Engineer: The target is 4a-hydroxytetrahydrobiopterin dehydratase: MPFTQEEIEAHLEKLEGWELEEGRWIVRKYNFSSFMKGIAFVDEVAAISEAFNHHPFITIDYKTVTLRLTSWDDGGIMAVDIKEAQQYNEAFEKMRSSH

The starting nanobody, numbered sequentially along its chain, is: QVQLQESGGGLVQPGGSLRLSCAASGSTFSRYFMGWYRQPPGKQREWVATIQTGGTTSYADSVKGRFAISRDNAKNTVYLQMNDLKPEDTAVYYCNAENKDIDSWGQGTQVTVSS

Predicted structure:
């Protein structure tokens, strides 16, 4: 079941860097010290999204990777979008700590 | 592809109300997030409201409590009920339909709030 706007906002308070955009996406920008680190992150995102069979829109602007998630086919922003975003944050932190 | 046609714009006094309609054709209406955007004179287009395919509504802060978006899937129509209109609400209002594959826009309807 899709979340209400209030439920989405409550989940996002616990989810670092993710925001509601135009009532249709949850979005986070990830900044990297190099282009190749951003590409490595995108590979991790690909693996996670394939495991969920649920894929974000991915934008790469040089050293910045932007992920946008929503569940178009299931009625809107849902629990899977929040769970997936949490795993993207975990992947990002794992990469930062393994420098 | 989906084709969108807005209607219901006009001239209204401050404090008044209008209901905008957007009729969709050429595709399955229920598979789209529907939205309203507006472009005030001399400014960039800005988001107003969204209704997701599952029915969840969201609003820009500037219109919360005054505007209500709704959809009627049987009529392939989305509505924007605008209450307590202010001069700042003067804009061309655009209907939008979006999913993972498409992002379609209507041609707009003018709303003018003036005494």
């Amino acid at each position: 079941m899709p979340f209400t706007q209030e439920e989405i906002e409550a989940h996002l308070e616990k989810l670092e860097g993710w925001e509601l955009e135009e009532g249709r996406w949850i979005v986070r920008k990830y900044n990297f010290s190099s282009f190749m680190k951003g590409i490595a992150f995108v590979d991790e995102v690909a693996a996670i999204s394939e495991a969920f069979n649920h894929h974000p829109f991915i934008t790469i602007d040089y050293k910045t990777v932007t992920l946008r998630l929503t569940s178009w086919d299931d009625g809107g922003i849902m629990a899977v979008d929040i769970k997936e975003a949490q795993q993207y944050n975990e992947a990002f932190e794992k990469m930062r700590s393994s420098h | 592809q989906v084709q969108l046609q807005e209607s219901g714009g006009g001239l209204v006094q401050p404090g008044g109300s209008l209901r905008l309609s957007c009729a969709a054709s050429g595709s399955t209406f229920s598979r789209y997030f529907m939205g309203w955007y507006r472009q005030p004179p001399g400014k960039q287009r800005e988001w107003v409201a969204t209704i997701q395919t599952g029915g969840t509504t969201s609003y820009a802060d500037s219109v919360k409590g005054r505007f209500a978006i709704s959809r009627d899937n049987a009529k392939n129509t989305v509505y924007l009920q605008m209450n307590d209109l202010k001069p700042e609400d003067t804009a061309v209002y655009y209907c939008n339909a979006e999913n993972k594959d498409i992002d379609s826009w209507g041609q707009g309807t003018q709303v003018t709030v003036s005494s």

Analyst: All structures and binding effects here are computed predictions, and none has been checked by experiment.

Engineer: The first mutant makes two edits in the binder, T53Q in CDR2 and N99S in CDR3. What happens?

Analyst: T53 rests against the target's G75 and hydrogen-bonds to its backbone, while N99 only grazes the target's W72. The pair is predicted to weaken binding, so the starting design remains the template for further edits. Q53 still touches G75 but loses the bond, and the binder's G54 and Q52 lose their bonds to the target backbone at G75 and I77. The longer side chain may unsettle this closely fitted loop, though N99S could contribute.

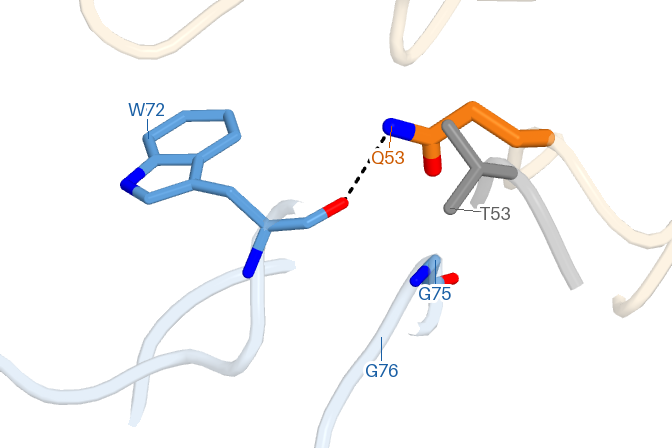
The binder edit T53Q near target W72, G75 and G76, with the old side chain gray, the new one orange and target residues blue. In every panel, a dashed line is a polar contact in that particular model; the discussion ignores those that don't recur across predictions.

Engineer: What about F33W, T53V and Y59E together?

Analyst: F33, in CDR1, lies against the target's R24, T70, W72 and G76. T53 bonds to target G75, and Y59 brushes target Q5. Predicted affinity is far lower, and no reliable binding arrangement emerges. Tryptophan may be too large for the site, and valine lacks threonine's hydroxyl, but neither can be singled out.

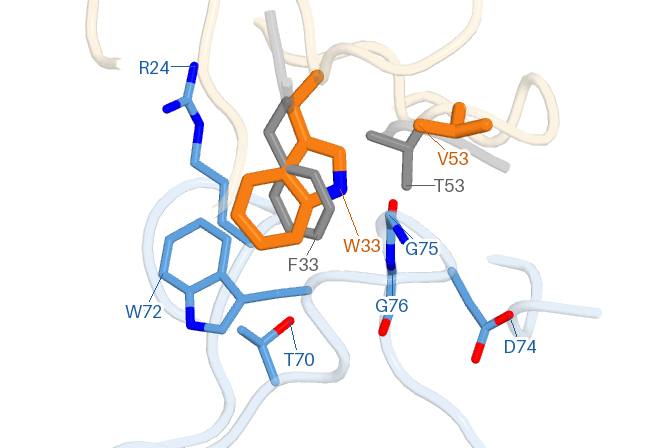
F33W and T53V with target R24, T70, W72 and G75.

Engineer: And F33K with T50I and S58P?

Analyst: Alongside the F33 ring, T50 in CDR2 touches the target's G23 and R24 and hydrogen-bonds to R24 and the E22 backbone. S58 meets target Q5. This mutant is predicted to bind much worse, with a placement too uncertain to read contacts from. Plausibly lysine is repelled by R24, isoleucine forfeits the hydrogen bonds, and proline strains the backbone.

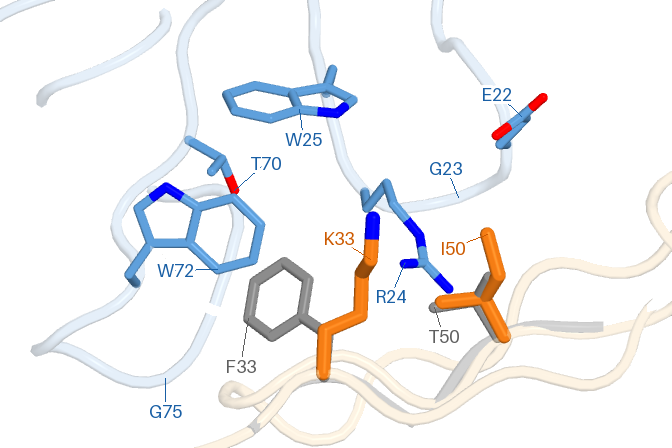
F33K and T50I, laid onto the template's pose, near target E22, G23, R24 and W72.

Engineer: How do G35V, G54T and T56V fare?

Analyst: G35, in CDR1, hardly reaches the target's R24. In CDR2, G54 shares a backbone hydrogen bond with target G75, while T56 bonds to the target's F3 backbone and touches T4. The edits are predicted to weaken binding. T54 meets target P2 in place of the G75 bond, and V56 only skims F3 and T4. The binder's T50 and T53 also lose bonds to R24 and G75. The turn may need glycine's flexibility, although that edit is not isolated.

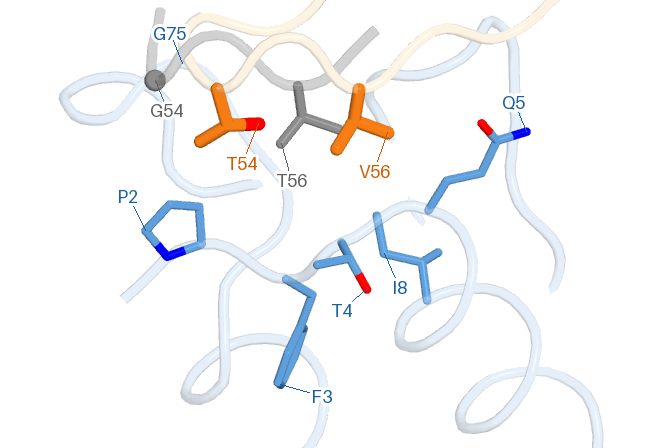
T56V and G54T beside target P2, F3, T4 and G75.

Engineer: What does S58T do alone?

Analyst: S58 touches just the target's Q5. The edit is predicted to strengthen binding, and it joins the template. T58 keeps Q5, adds contact with target G23 and hydrogen-bonds to that residue's backbone. The extra methyl group probably fills a little space and may help orient the hydroxyl.

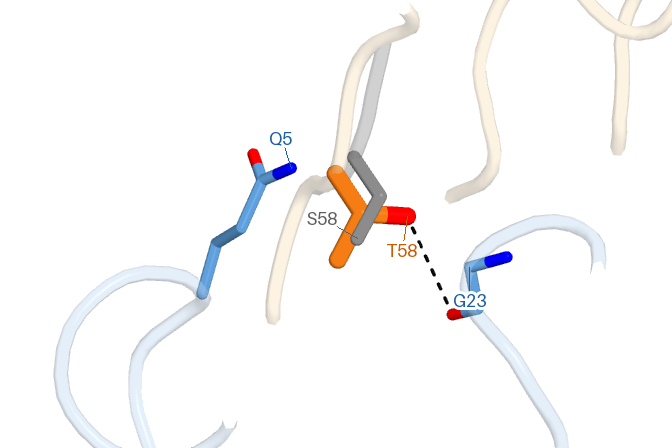
S58T with target Q5 and G23.

Engineer: On that template, what about F33L and N99D?

Analyst: F33 covers the target's R24, T70, W72 and G76, and N99 now leans on W72 as well. Predicted affinity is much lower, with no dependable model of the complex. Leucine is still hydrophobic, so the broad, flat shape of the ring may be what matters, but the new charge at 99 could also be responsible.

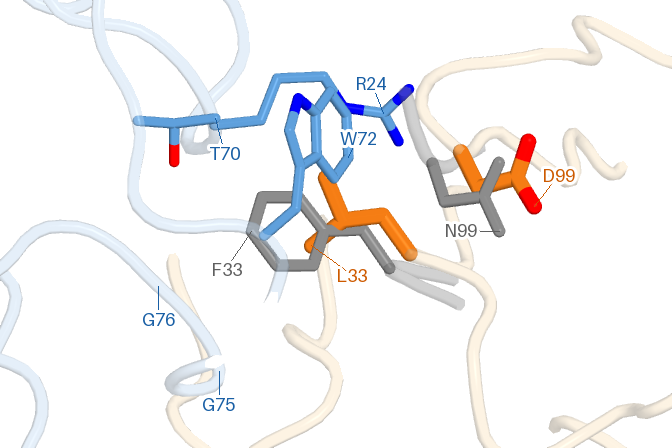
F33L and N99D near target R24, T70, W72 and G76.

Engineer: Suppose the edits are Q52T, G54W and N96Q.

Analyst: Q52 hydrogen-bonds to the target backbone at G23 and I77, G54 does so at G75, and N96 in CDR3 bonds to target R24. This combination is predicted to weaken binding greatly, and the binder finds no convincing position. A bulky tryptophan in a turn so close to the target is one possible cause among the three edits.

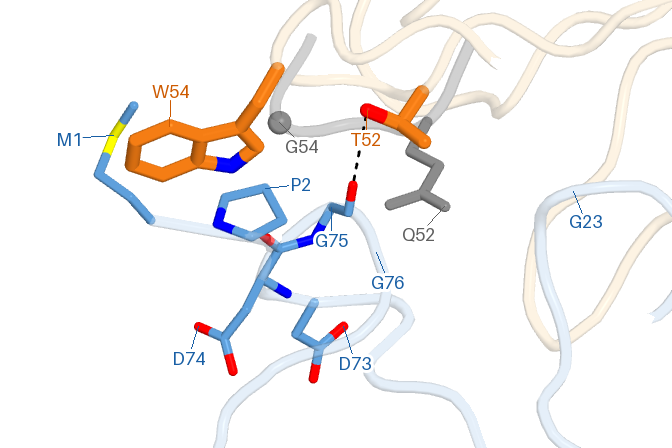
Q52T and G54W with target P2, G23, G75 and G76.

Engineer: What happens with E98R by itself?

Analyst: E98, in CDR3, forms a salt bridge with the target's R24 and rests on W72. The mutant is predicted to bind worse. R98 lies against target R24, W25 and W72, but places a positive charge beside R24, which also loses its contacts with the binder's T50. Repulsion between the arginines likely outweighs the added packing.

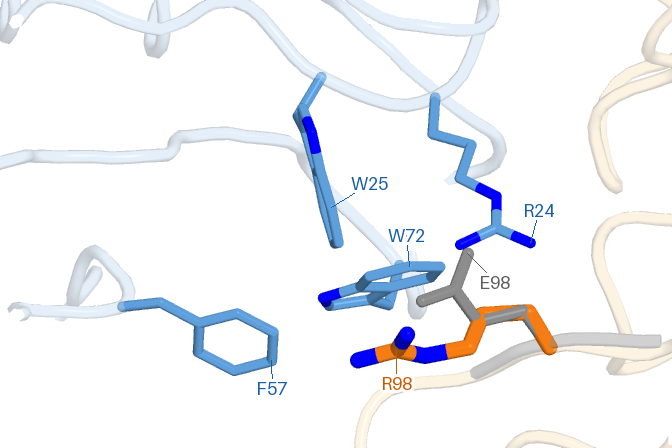
E98R among target R24, W25, F57 and W72.

Engineer: And F33N paired with T58A?

Analyst: F33 spans the target patch around R24 and W72, while T58 touches target Q5 and bonds to G23. Predicted affinity is far lower. N33 retains only W72, and A58 still touches Q5 and G23 but cannot make the hydroxyl's bond. The binder's T50 and Q52 lose bonds to R24 and G23 too. Shrinking both side chains seems to loosen their neighbors' hold as well.

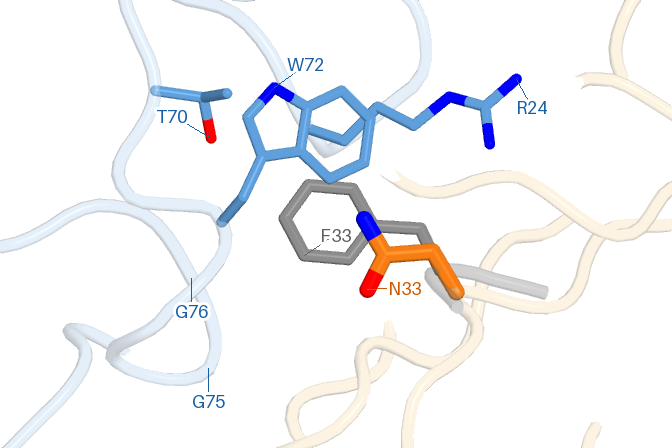
F33N near target R24, T70, W72 and G76.

Engineer: How about F33L with T50F and Y59F?

Analyst: F33 and T50 both sit against the target's R24, T50 also bonds to target E22, and Y59 in this template bonds through its backbone to target Q5. The mutant is predicted to bind much worse, leaving no trustworthy contacts to inspect. A ring at 50 may crowd a spot suited to threonine, and F33L may again contribute.

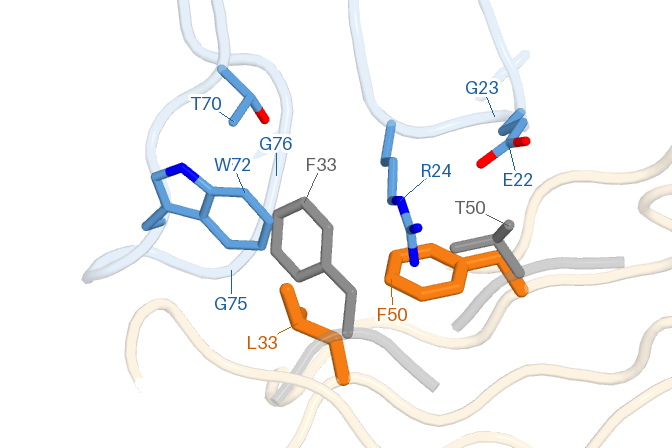
F33L and T50F with target E22, G23, R24 and W72.

Engineer: What if T53Q is combined with N96Q?

Analyst: Here T53 hydrogen-bonds to the target backbone at W72 and G75, and N96 bonds to target R24. The pair is predicted to weaken binding sharply. Yet the glutamines keep bonds to those same partners, and the binder's Y37 gains one to R24. The clear loss is the salt bridge from binder K100 to target D73. The contacts do not readily explain so large a drop.

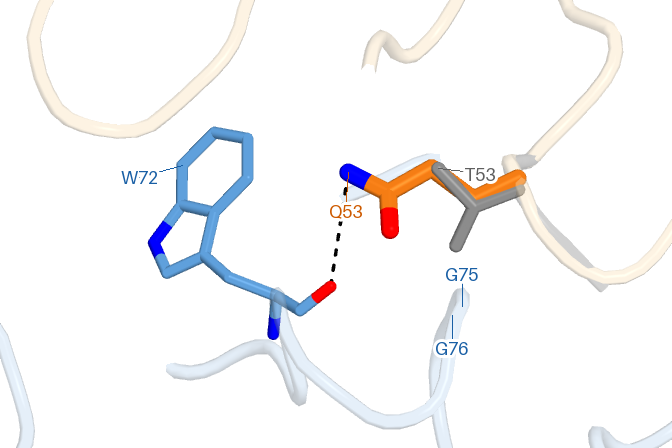
T53Q beside target W72, G75 and G76.

Engineer: What comes of Y32I, T58S and E98R?

Analyst: Y32, in CDR1, has no consistent contact with the target. T58 bonds to target G23, and E98 pairs with target R24. Predicted affinity is much lower. I32 stays out of steady contact, S58 gives up G23, and R98 lies on target W25 and W72 without the salt bridge. Serine at 58 and arginine at 98 are each disfavored in single comparisons, so their costs probably add, while the role of Y32I is unclear.

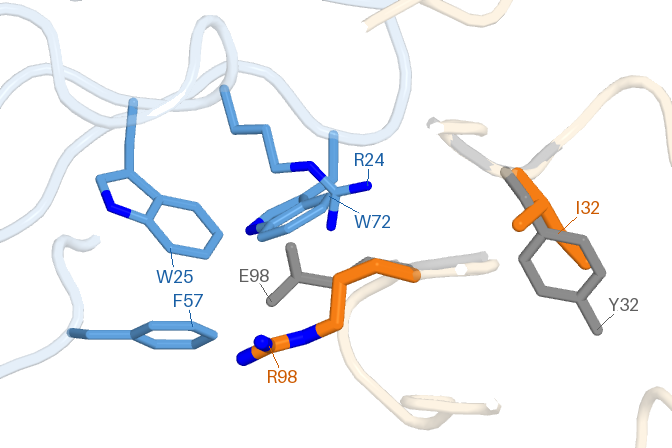
E98R and Y32I with target R24, W25, F57 and W72.

Engineer: And F33I with K100Y?

Analyst: F33 and K100 share the target's W72, and K100, in CDR3, also forms the salt bridge to target D73. This mutant is predicted to bind far worse. The binder shifts, I33 keeps only target R24 and W72, and Y100 trades the salt bridge for contact with target F57. Binder T50, Q52 and T53 all lose hydrogen bonds, suggesting that the altered packing pulls CDR2 out of place.

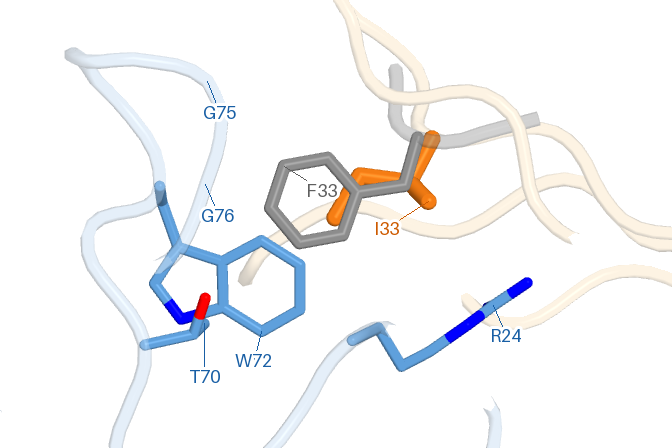
F33I near target R24, T70, W72 and G76.

Engineer: What do Q52M and T56I do in CDR2?

Analyst: Q52 bonds to the target backbone at G23 and I77, and T56 bonds to it at F3 while touching T4. The pair is predicted to strengthen binding, so both enter the template alongside T58. Those hydrogen bonds disappear, but M52 nestles against target R24 and G76, and I56 covers target P2, F3 and T4. Added nonpolar contact apparently compensates, though the share of each edit is unknown.

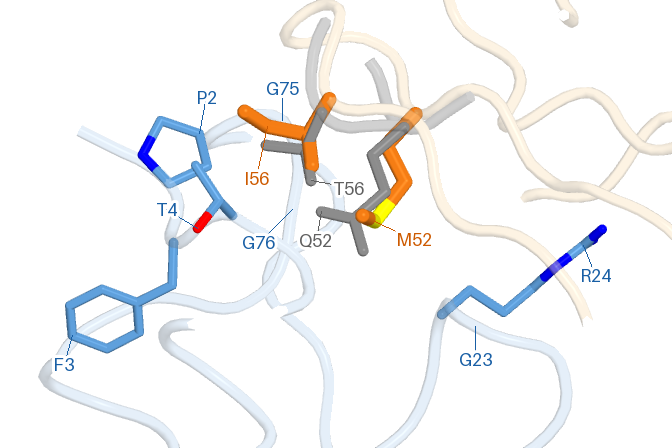
Q52M and T56I with target P2, F3, T4, R24 and G76.

Engineer: From there, what about T57V?

Analyst: The binder's T57 only brushes the target's Q5. Predicted affinity is essentially unchanged, and the template keeps threonine. V57 makes the same marginal contact, so swapping a hydroxyl for a methyl probably matters little at this edge of the interface.

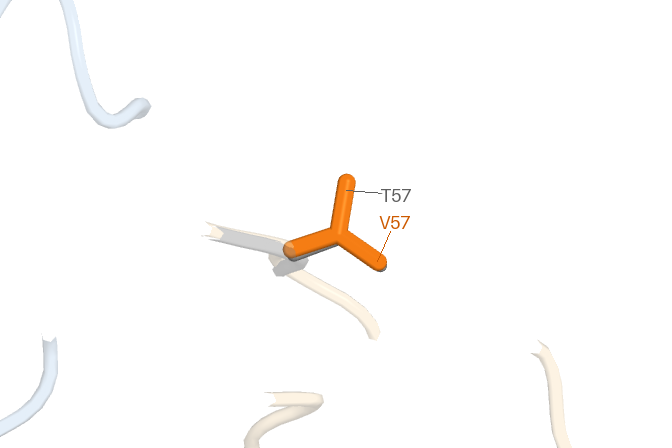
T57V, with no target residue close enough to be drawn.

Engineer: How does a mutant with F33W, T50E and Y59M do?

Analyst: F33 now contacts the target's R24, T70, W72 and G75. T50 bonds to target E22 and R24, and the Y59 backbone to target Q5. The edits are predicted to weaken binding severely, and the complex cannot be placed with confidence. Glutamate might seem a partner for R24, but it would also sit near the acidic E22, and both it and tryptophan demand more room. Either problem could contribute.

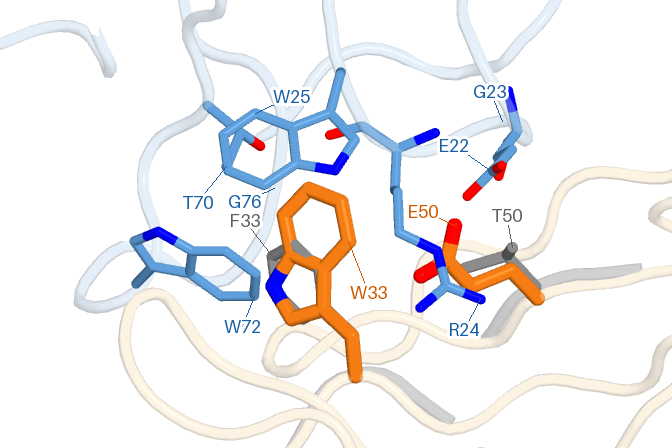
F33W and T50E, laid onto the template's pose, near target E22, R24, T70 and W72.

Engineer: What about F33M, T53L and I56Q?

Analyst: F33 holds that same patch, T53 now only grazes target W72 and G75, and I56 covers target P2, F3 and T4. Predicted affinity is far lower. M33 keeps R24 and W72 and reaches target W25, but loses T70 and G75. L53 stays marginal. Q56 touches target P2 and G76 and bonds to the backbone of F3 and I77. Those new hydrogen bonds seem not to repay the lost packing of the ring and the isoleucine.

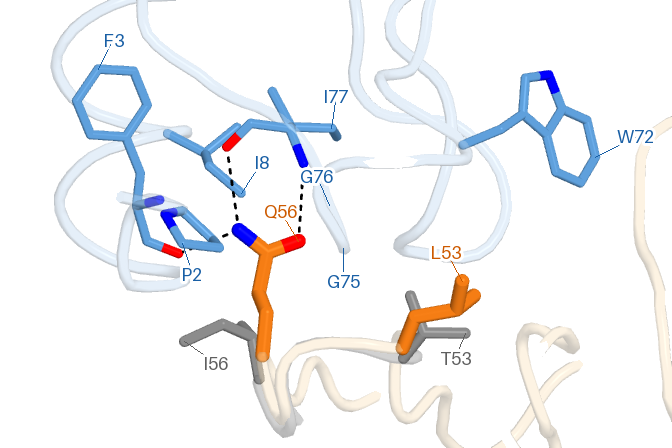
I56Q and T53L with target P2, F3, W72, G75 and I77.

Engineer: And M52Q, T58F and E98L together?

Analyst: M52 lies on the target's R24 and G76, T58 touches target Q5 and bonds to G23, and E98 makes the salt bridge to R24. This mutant is predicted to bind better and becomes the template. Q52 recovers its bond to the G23 backbone. F58 gives up its predecessor's bond but extends beyond Q5 and G23 to target I8 and L20. L98 fits against target R24, W25 and W72, while binder T50 loses contact with R24.

Leucine touches the same residues as arginine does in the lone E98R mutant, without the positive charge. Broader hydrophobic contact at 58 and 98 is the likely gain, though no edit is isolated.

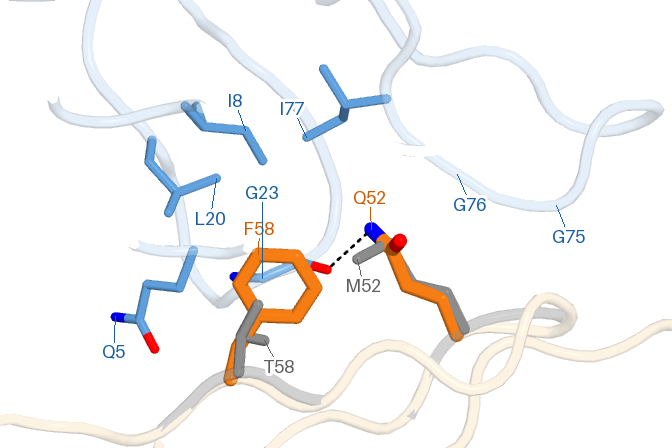
T58F and M52Q with target Q5, I8, L20, G23 and G76.

Engineer: Which design is best overall?

Analyst: That last template, which differs from the start by T56I, S58F and E98L. Its predicted affinity is far higher than the starting design's, and its interface is modeled with confidence. Its sequence is: QVQLQESGGGLVQPGGSLRLSCAASGSTFSRYFMGWYRQPPGKQREWVATIQTGGITFYADSVKGRFAISRDNAKNTVYLQMNDLKPEDTAVYYCNALNKDIDSWGQGTQVTVSS

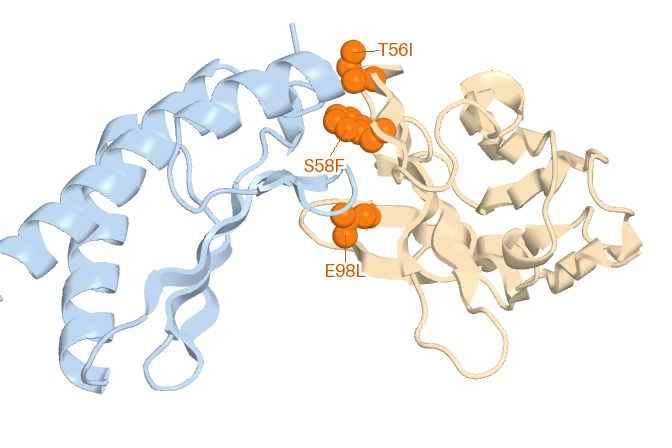
The whole final complex, with the target pale blue, the binder pale orange and the side chains that differ from the start as orange spheres.

Engineer: So what does this target want from a binder?

Analyst: The predictions favor hydrophobic packing around the target's R24 and W72, supplied by phenylalanine at binder position 33 and leucine at 98, with K100 also resting on W72. They favor an aromatic ring at 58 that reaches target I8 and L20, and isoleucine at 56 against target T4, although these choices and L98 each arrive with other edits.

Polar contacts surround that packing in the final model. The binder's Y37, N96 and D103 engage target R24, the last through a salt bridge. Framework residues Y37 and W47 hold target E22, while T50, Q52 and G54 bond to the target backbone at E22, G23 and G75.

The predictions argue most directly against a positive charge at 98. They also favor keeping F33, a small polar residue at 50, threonine at 53, glycine at 54 and asparagine at 96, since every mutant that changes one of these is predicted to bind worse, though always with other edits present. Giving up a hydrogen bond or salt bridge appears acceptable where the replacement adds well-fitting nonpolar contact.